Recognition of an exposed strand in a Marinimicrobia sorting domain

A lone tryptophan, the only one in the target chain, lay in a loop beside a strand of alternating nonpolar and basic residues. Together they formed the core of a binding site on a secretion system C-terminal sorting domain-containing protein from a Marinimicrobia bacterium, approached here with a 91-residue minibinder. The structures were computed rather than measured, so every effect on binding described below is a prediction.

Target sequence: MYKPATQSKPAQFTIPQTEFVTVKVYNIVGHEITTLINDELFTGNYSIKWDGRHQPSGLYFMQIESGSFSKTRKMVLIK

Starting binder: MSLRELYRKSEEFFKRQARENPKVELDDVEQGRDGIYVYFRFNGLPFLVDVIPEGTLLIDLIEPGAPHGYTDEDLQEITEILKEFFRELQQ

Predicted starting complex, target first:
Amino acid sequence: MYKPATQSKPAQFTIPQTEFVTVKVYNIVGHEITTLINDELFTGNYSIKWDGRHQPSGLYFMQIESGSFSKTRKMVLIK
Amino acid sequence: MSLRELYRKSEEFFKRQARENPKVELDDVEQGRDGIYVYFRFNGLPFLVDVIPEGTLLIDLIEPGAPHGYTDEDLQEITEILKEFFRELQQ
Repeated sequence: MYKPATQSKPAQFTIPQTEFVTVKVYNIVGHEITTLINDELFTGNYSIKWDGRHQPSGLYFMQIESGSFSKTRKMVLIK
Repeated sequence: MSLRELYRKSEEFFKRQARENPKVELDDVEQGRDGIYVYFRFNGLPFLVDVIPEGTLLIDLIEPGAPHGYTDEDLQEITEILKEFFRELQQ
């Protein structure tokens, strides 16, 4: 689930103009676990939440891609 | 447990960690609409903890150009802290 944020924080991303955005989560071997966003987003600041409910503890990567930028966030799920 | 109670327990735990562990600094505990977010530093490196139903999600906030990252030993220490945190939340 995602939502606009009021401030730019390191765990968030900014869309400078309306553009198509994908946000995907991968496991350590590179398999795609899920797609969190696959849509056009208006300008704004966004934060992304992934709960990993059905995944084992371990290392995961959130990849955020758009026409303007690409960003990867390392995440550790600790159950 | 209510979000207010989760916020209080999270704040108490991390304030205690920051007092007892010189490697830990607590930056903020934020109550969002659907959860509690803890911002802390370990050996000066910034992290975010997102509490989820079955555990915790640790997100490093280290900028891509930073000169240093955390070591495997740092991650092991952080992991033990977060396991203890989640266990206390379940009490």

The binder's fourth strand paired with the target strand through backbone hydrogen bonds, joining its Thr56, Leu58 and Asp60 to target Ile78, Val76 and Lys74, respectively. Binder Leu57 rested against the tryptophan, Trp50, and against target Met75 and Leu77, while the binder's second helix covered target Val76 and Ile78. Each mutant of the binder was compared with the parent sequence, meaning the best design at that point.

With I59R and T79W together, the modelled interface deteriorated sharply. Binder Ile59, on the pairing strand, had touched target Met75, and binder Thr79, on the second helix, had touched target Ile78. The mutant could not be placed with confidence. A charge near methionine or a bulky ring near isoleucine may have been responsible, but the two were not tested separately.

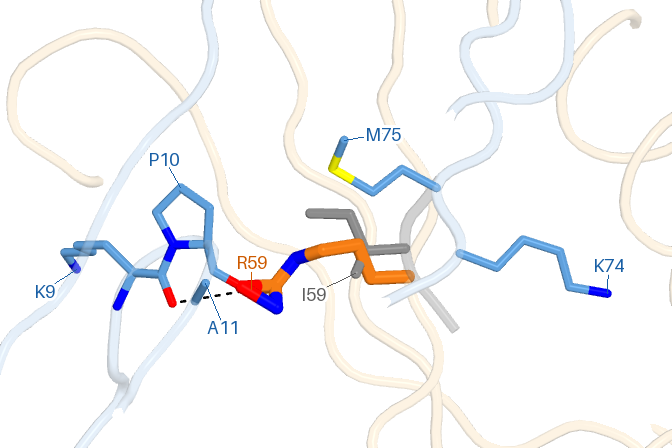
The I59R edit near target Lys9, Pro10, Lys74 and Met75, with the old side chain gray, the new one orange and target residues blue. Each close-up shows one of several predicted models, with close polar atoms joined by dashes; a bond that most other predictions lack is treated as absent in the text.

The edit T56V improved the modelled interface and entered the parent sequence. Valine kept the backbone hydrogen bond to target Ile78 and added side-chain packing against it. It has nearly the shape of threonine, with a methyl in place of the hydroxyl, which probably suited this nonpolar neighbour. Elsewhere, binder Ile52 met target Arg53, and binder Asp60 gained a salt bridge to target Arg73 and a hydrogen bond to the backbone of Lys74.

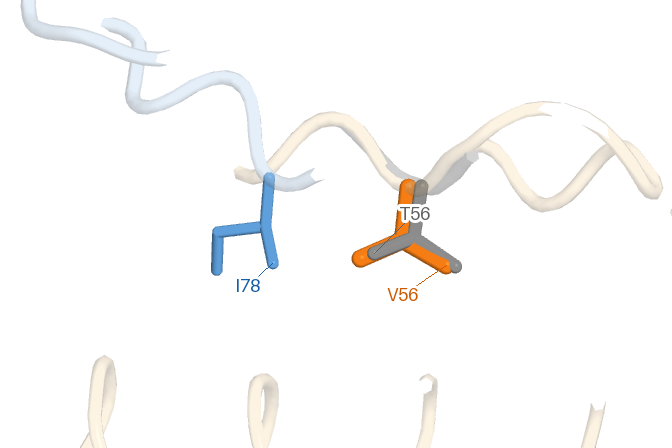
The T56V edit beside target Ile78.

Y7F left the modelled interface essentially unchanged and was not kept. Neither ring at this position in the binder's first helix made lasting contact with the target, so the hydroxyl apparently mattered little.

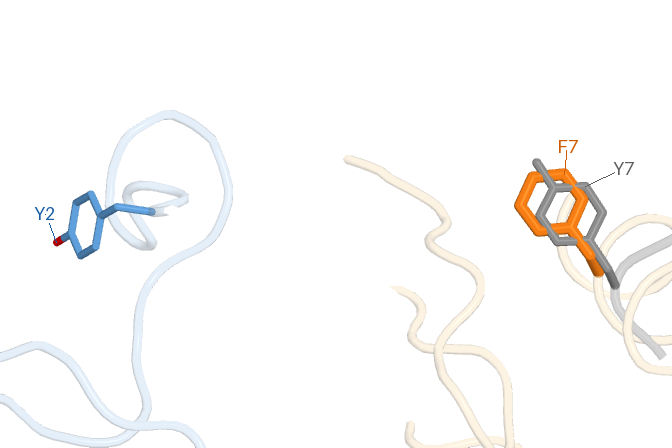
The Y7F edit with target Tyr2.

When E63A was combined with L75V, the modelled interface deteriorated. Binder Glu63, in a loop, had grazed target Ala11, Lys71 and Arg73, whereas alanine made no steady contact. On the second helix, the shorter valine only brushed target Val76, against which leucine had packed. Either the loss of an acid near basic residues or the reduced reach could have contributed.

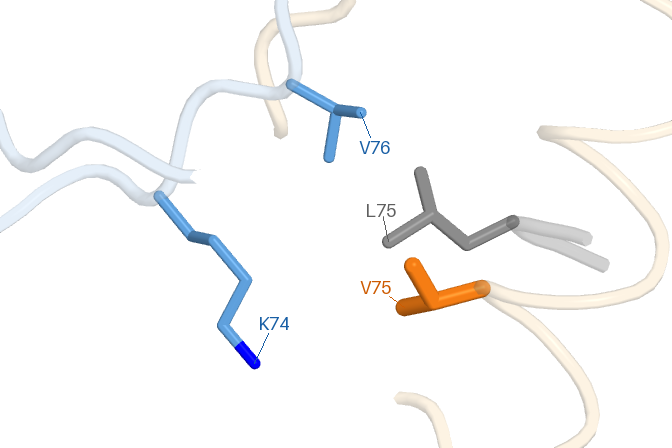
The L75V edit near target Lys74 and Val76.

The mutant carrying D50N and E54I also deteriorated at the modelled interface. Binder Asp50, on the third strand, had formed a salt bridge with target Lys49, which neutral asparagine could not maintain. Loop position 54 made only glancing contacts before and after. Binder Glu63 gained a bridge to target Lys71 amid other rearrangements, but removing acids beside a basic target loop plausibly cost more.

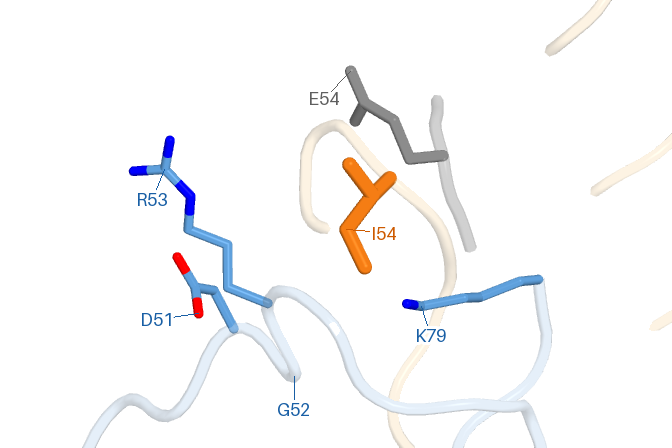
The E54I edit near target Asp51, Gly52, Arg53 and Lys79.

K15E and Q31K made no appreciable difference to the modelled interface. Binder Lys15, in the first helix, had merely skimmed target Tyr2, and glutamate lost that touch. Position 31, on the first strand, stayed clear of the target. Neither edit was retained.

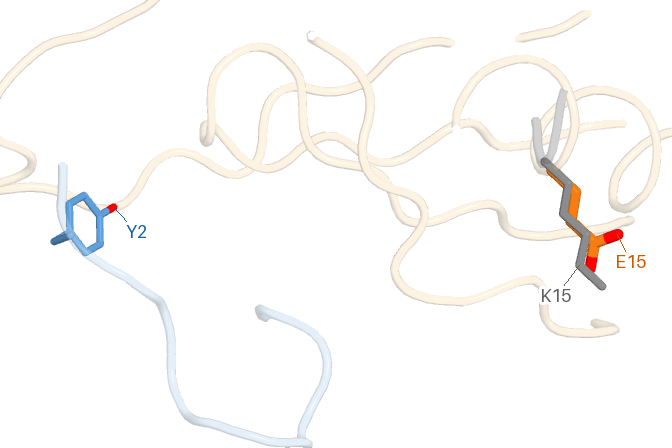
The K15E edit with target Tyr2.

V56Y caused the modelled interface to deteriorate severely. Valine had both hydrogen-bonded to target Ile78 through its backbone and packed against it, but with tyrosine no reliable binding arrangement emerged. The space that accepted threonine and valine was probably too small for an aromatic ring.

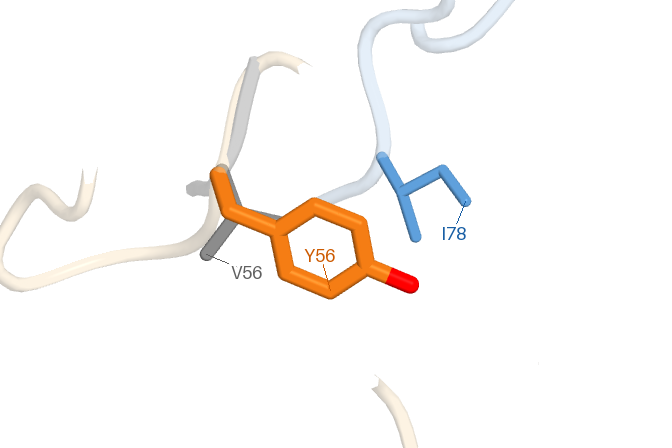
The V56Y edit beside target Ile78.

With G55Y and D60E, the modelled interface improved greatly, and this mutant became the parent sequence. Binder Gly55, at the start of the pairing strand, had scarcely reached target Ile78 and Lys79. Tyrosine lay against target Gly52, Arg53, Leu77 and Lys79 and hydrogen-bonded to the backbone of Trp50 and Gly52. Its ring seemed to fill a vacant space while its hydroxyl found polar partners.

Further along the strand, Glu60 kept the hydrogen bonds to target Lys74 and packed against Arg73 and Lys74, giving up the aspartate's salt bridge. Binder Glu54 and Glu63 gained bridges to target Arg53 and Lys71. The tyrosine's contacts were the more striking, but neither edit was tested alone.

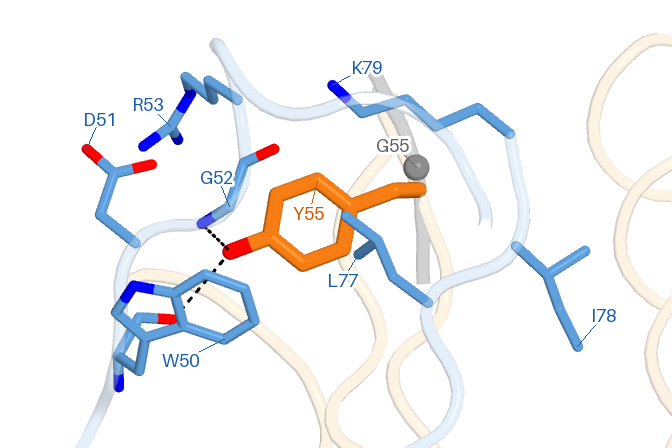
The G55Y edit among target Trp50, Gly52, Arg53, Leu77 and Lys79.

Pairing V56A with L82F made the modelled interface deteriorate markedly. Alanine retained the backbone bond to target Ile78 but lost the packing, while phenylalanine on the second helix touched Ile78 as leucine had. The binder shifted, and its Asp28 and Tyr39 let go of target Lys9 as other residues moved in. Shrinking one neighbour of Ile78 while enlarging another may have unseated it.

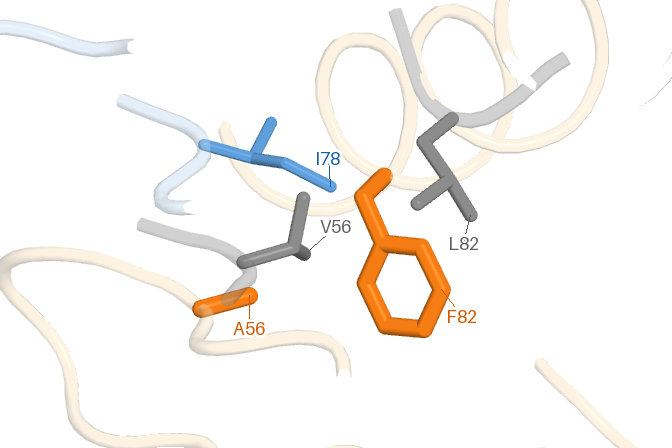
The V56A and L82F edits around target Ile78.

After L75E, the modelled interface was much as before, and the parent sequence stood. This helix position traded packing on target Val76 for a salt bridge with target Lys74, while binder Glu60 lost a hydrogen bond to that lysine's backbone. Gains and losses appeared to balance at a spot within reach of both nonpolar and charged partners.

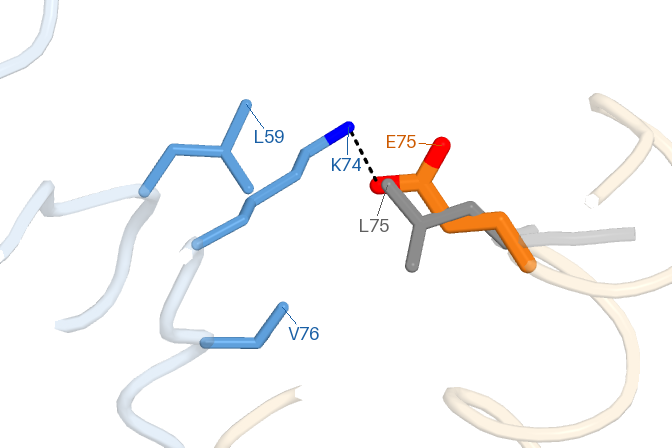
The L75E edit near target Leu59, Lys74 and Val76.

The modelled interface deteriorated with L58T. Like leucine, threonine in the middle of the pairing strand made backbone and side-chain contact with target Val76. On the second helix, binder Leu82 left target Ile78 as Lys83 and Phe86 met it. These contacts did not clearly explain the result, although a smaller, more polar side chain may have covered the valine less well.

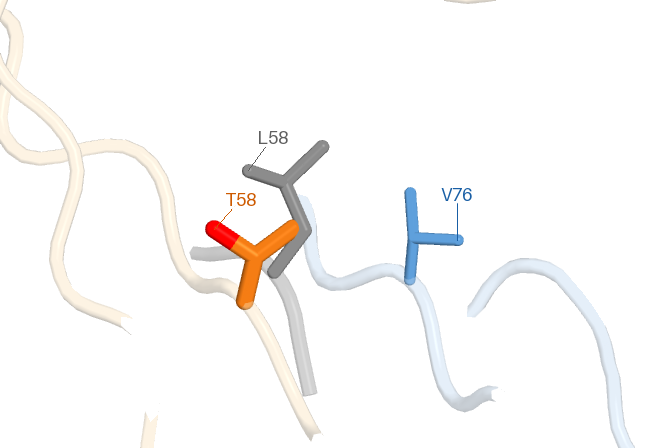
The L58T edit beside target Val76.

I62N had no clear effect on the modelled interface and was set aside. This binder loop residue hydrogen-bonded to target Arg73 through its backbone, an interaction that survived the change of side chain. Binder Pro64 gained contact with target Lys71, without evident benefit.

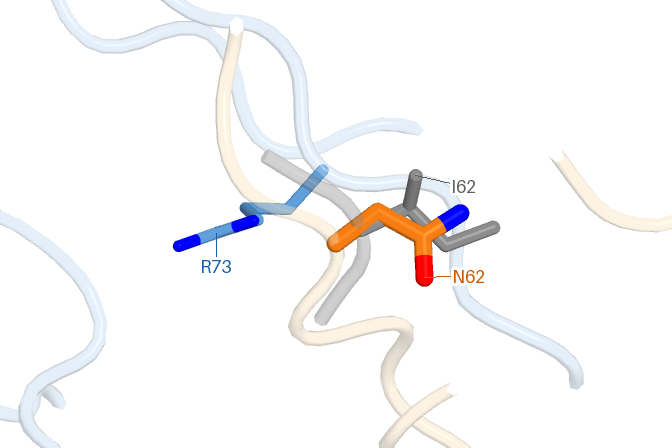
The I62N edit beside target Arg73.

With K23N, the modelled interface again held level. Neither lysine nor asparagine in this binder loop engaged the target, and the edit was dropped.

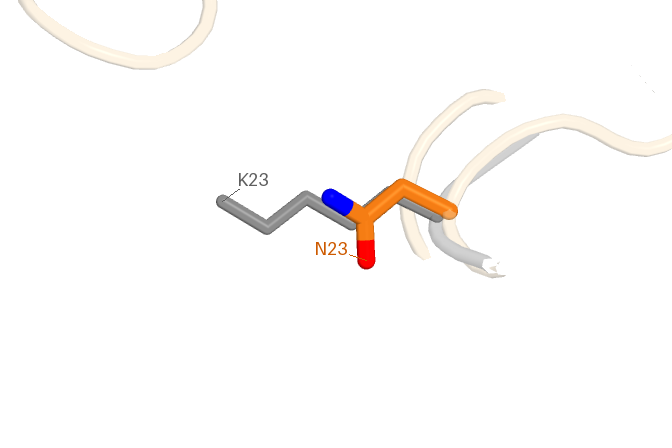
The K23N edit, with no target residue close enough to draw.

The combination of D28E and E54M neither improved nor worsened the modelled interface appreciably, and was not adopted. On the first strand, Glu28 preserved the salt bridge to target Lys9 and exchanged packing there for a hydrogen bond to target Ser8. Met54 replaced a salt bridge to target Arg53 with packing, suggesting that an arginine's long side chain could also be met by a flexible nonpolar partner.

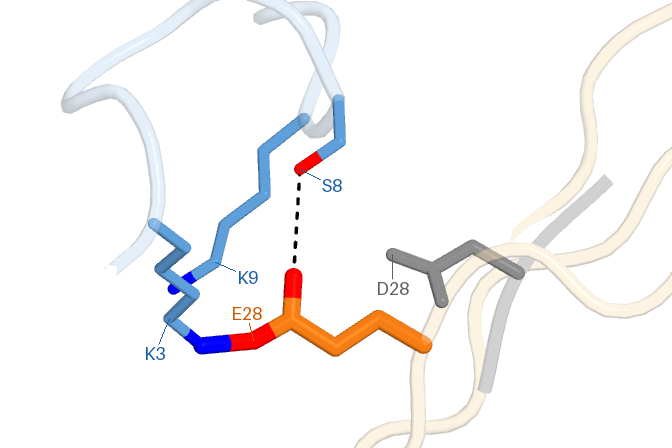
The D28E edit near target Lys3, Ser8 and Lys9.

E60D together with L82F brought a steep deterioration of the modelled interface. Aspartate restored the salt bridge to target Arg73 in place of packing and kept the bonds to Lys74, while Phe82 still touched target Ile78. The contacts thus offered little explanation. L82F had now appeared in two poor mutants, which cast suspicion on it without isolating its effect.

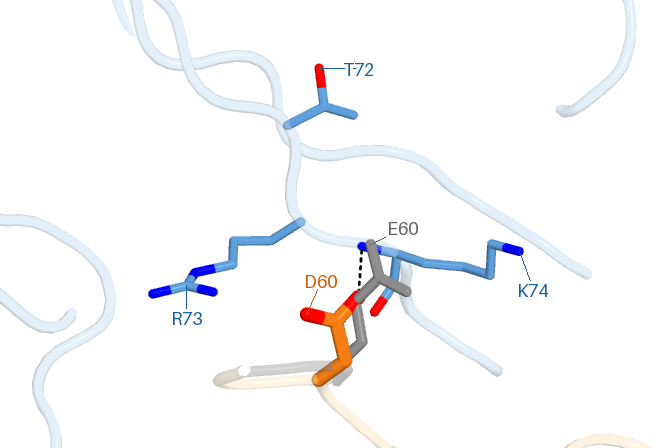
The E60D edit near target Thr72, Arg73 and Lys74.

For E54A with E60N, the modelled interface deteriorated substantially. Alanine lost the salt bridge to target Arg53 and hardly reached it. Asparagine kept the hydrogen bonds to target Lys74 but no longer packed against Arg73 or Lys74. Both edits shortened a side chain and removed a negative charge facing basic residues, so either could have mattered.

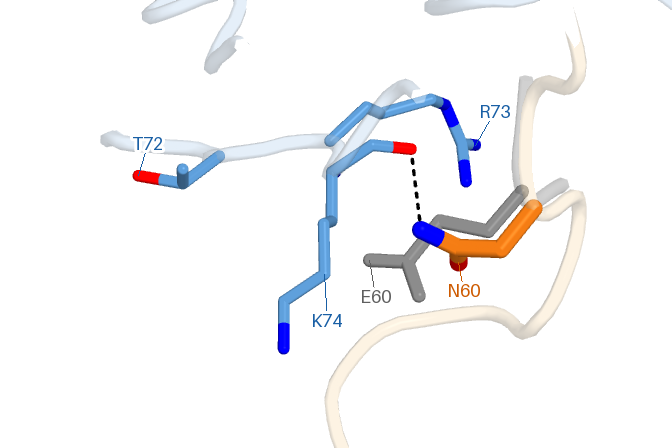
The E60N edit near target Thr72, Arg73 and Lys74.

D34E left the modelled interface about where it had been. Aspartate in this binder loop had no steady target contact, and the longer glutamate only grazed target Lys49, apparently too lightly to help.

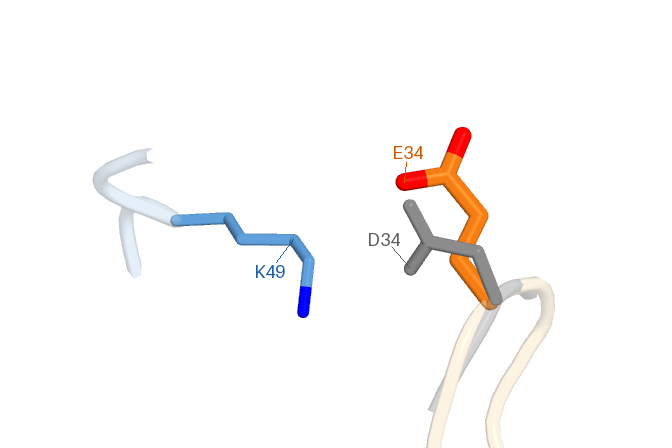
The D34E edit near target Lys49.

The best design therefore carried T56V, G55Y and D60E. Its interface was modelled with confidence and was greatly improved over the starting one.

Final binder: MSLRELYRKSEEFFKRQARENPKVELDDVEQGRDGIYVYFRFNGLPFLVDVIPEYVLLIELIEPGAPHGYTDEDLQEITEILKEFFRELQQ

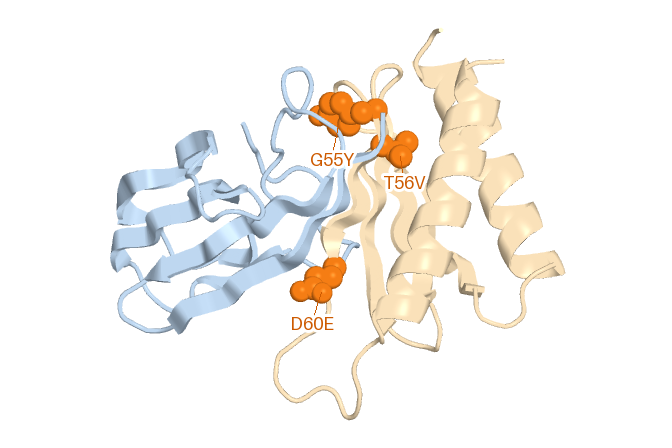
The final complex, with the target pale blue, the binder pale orange and side chains that differ from the start as orange spheres.

For this target, the predictions favored a binder strand paired with the backbone of Lys74, Val76 and Ile78 and lined with well-fitted nonpolar side chains. In the binder, that meant valine at 56 against target Ile78, leucine at 57 by Trp50, leucine at 58 over Val76 and isoleucine at 59 by Met75, with Leu82 covering Ile78 from the helix. Tyrosine at 55, reaching the target's tryptophan loop, and glutamate at 60, lying along its Arg73 and Lys74, were favored as a pair.

Around this core, the preferred design set acids at binder positions 28, 50, 54 and 63 against target Lys9, Lys49, Arg53 and the Lys71 and Arg73 pair, respectively, although methionine at 54 was tolerated in one combination. The models argued against a bulky ring at 56 and threonine at 58. Less certainly, since the edits came in pairs, they discouraged alanine at 56, arginine at 59, large aromatics at 79 or 82, and neutralizing the acids at 50, 60 or 63. Edits at positions with little or no target contact in the first helix and outlying loops brought no predicted gain.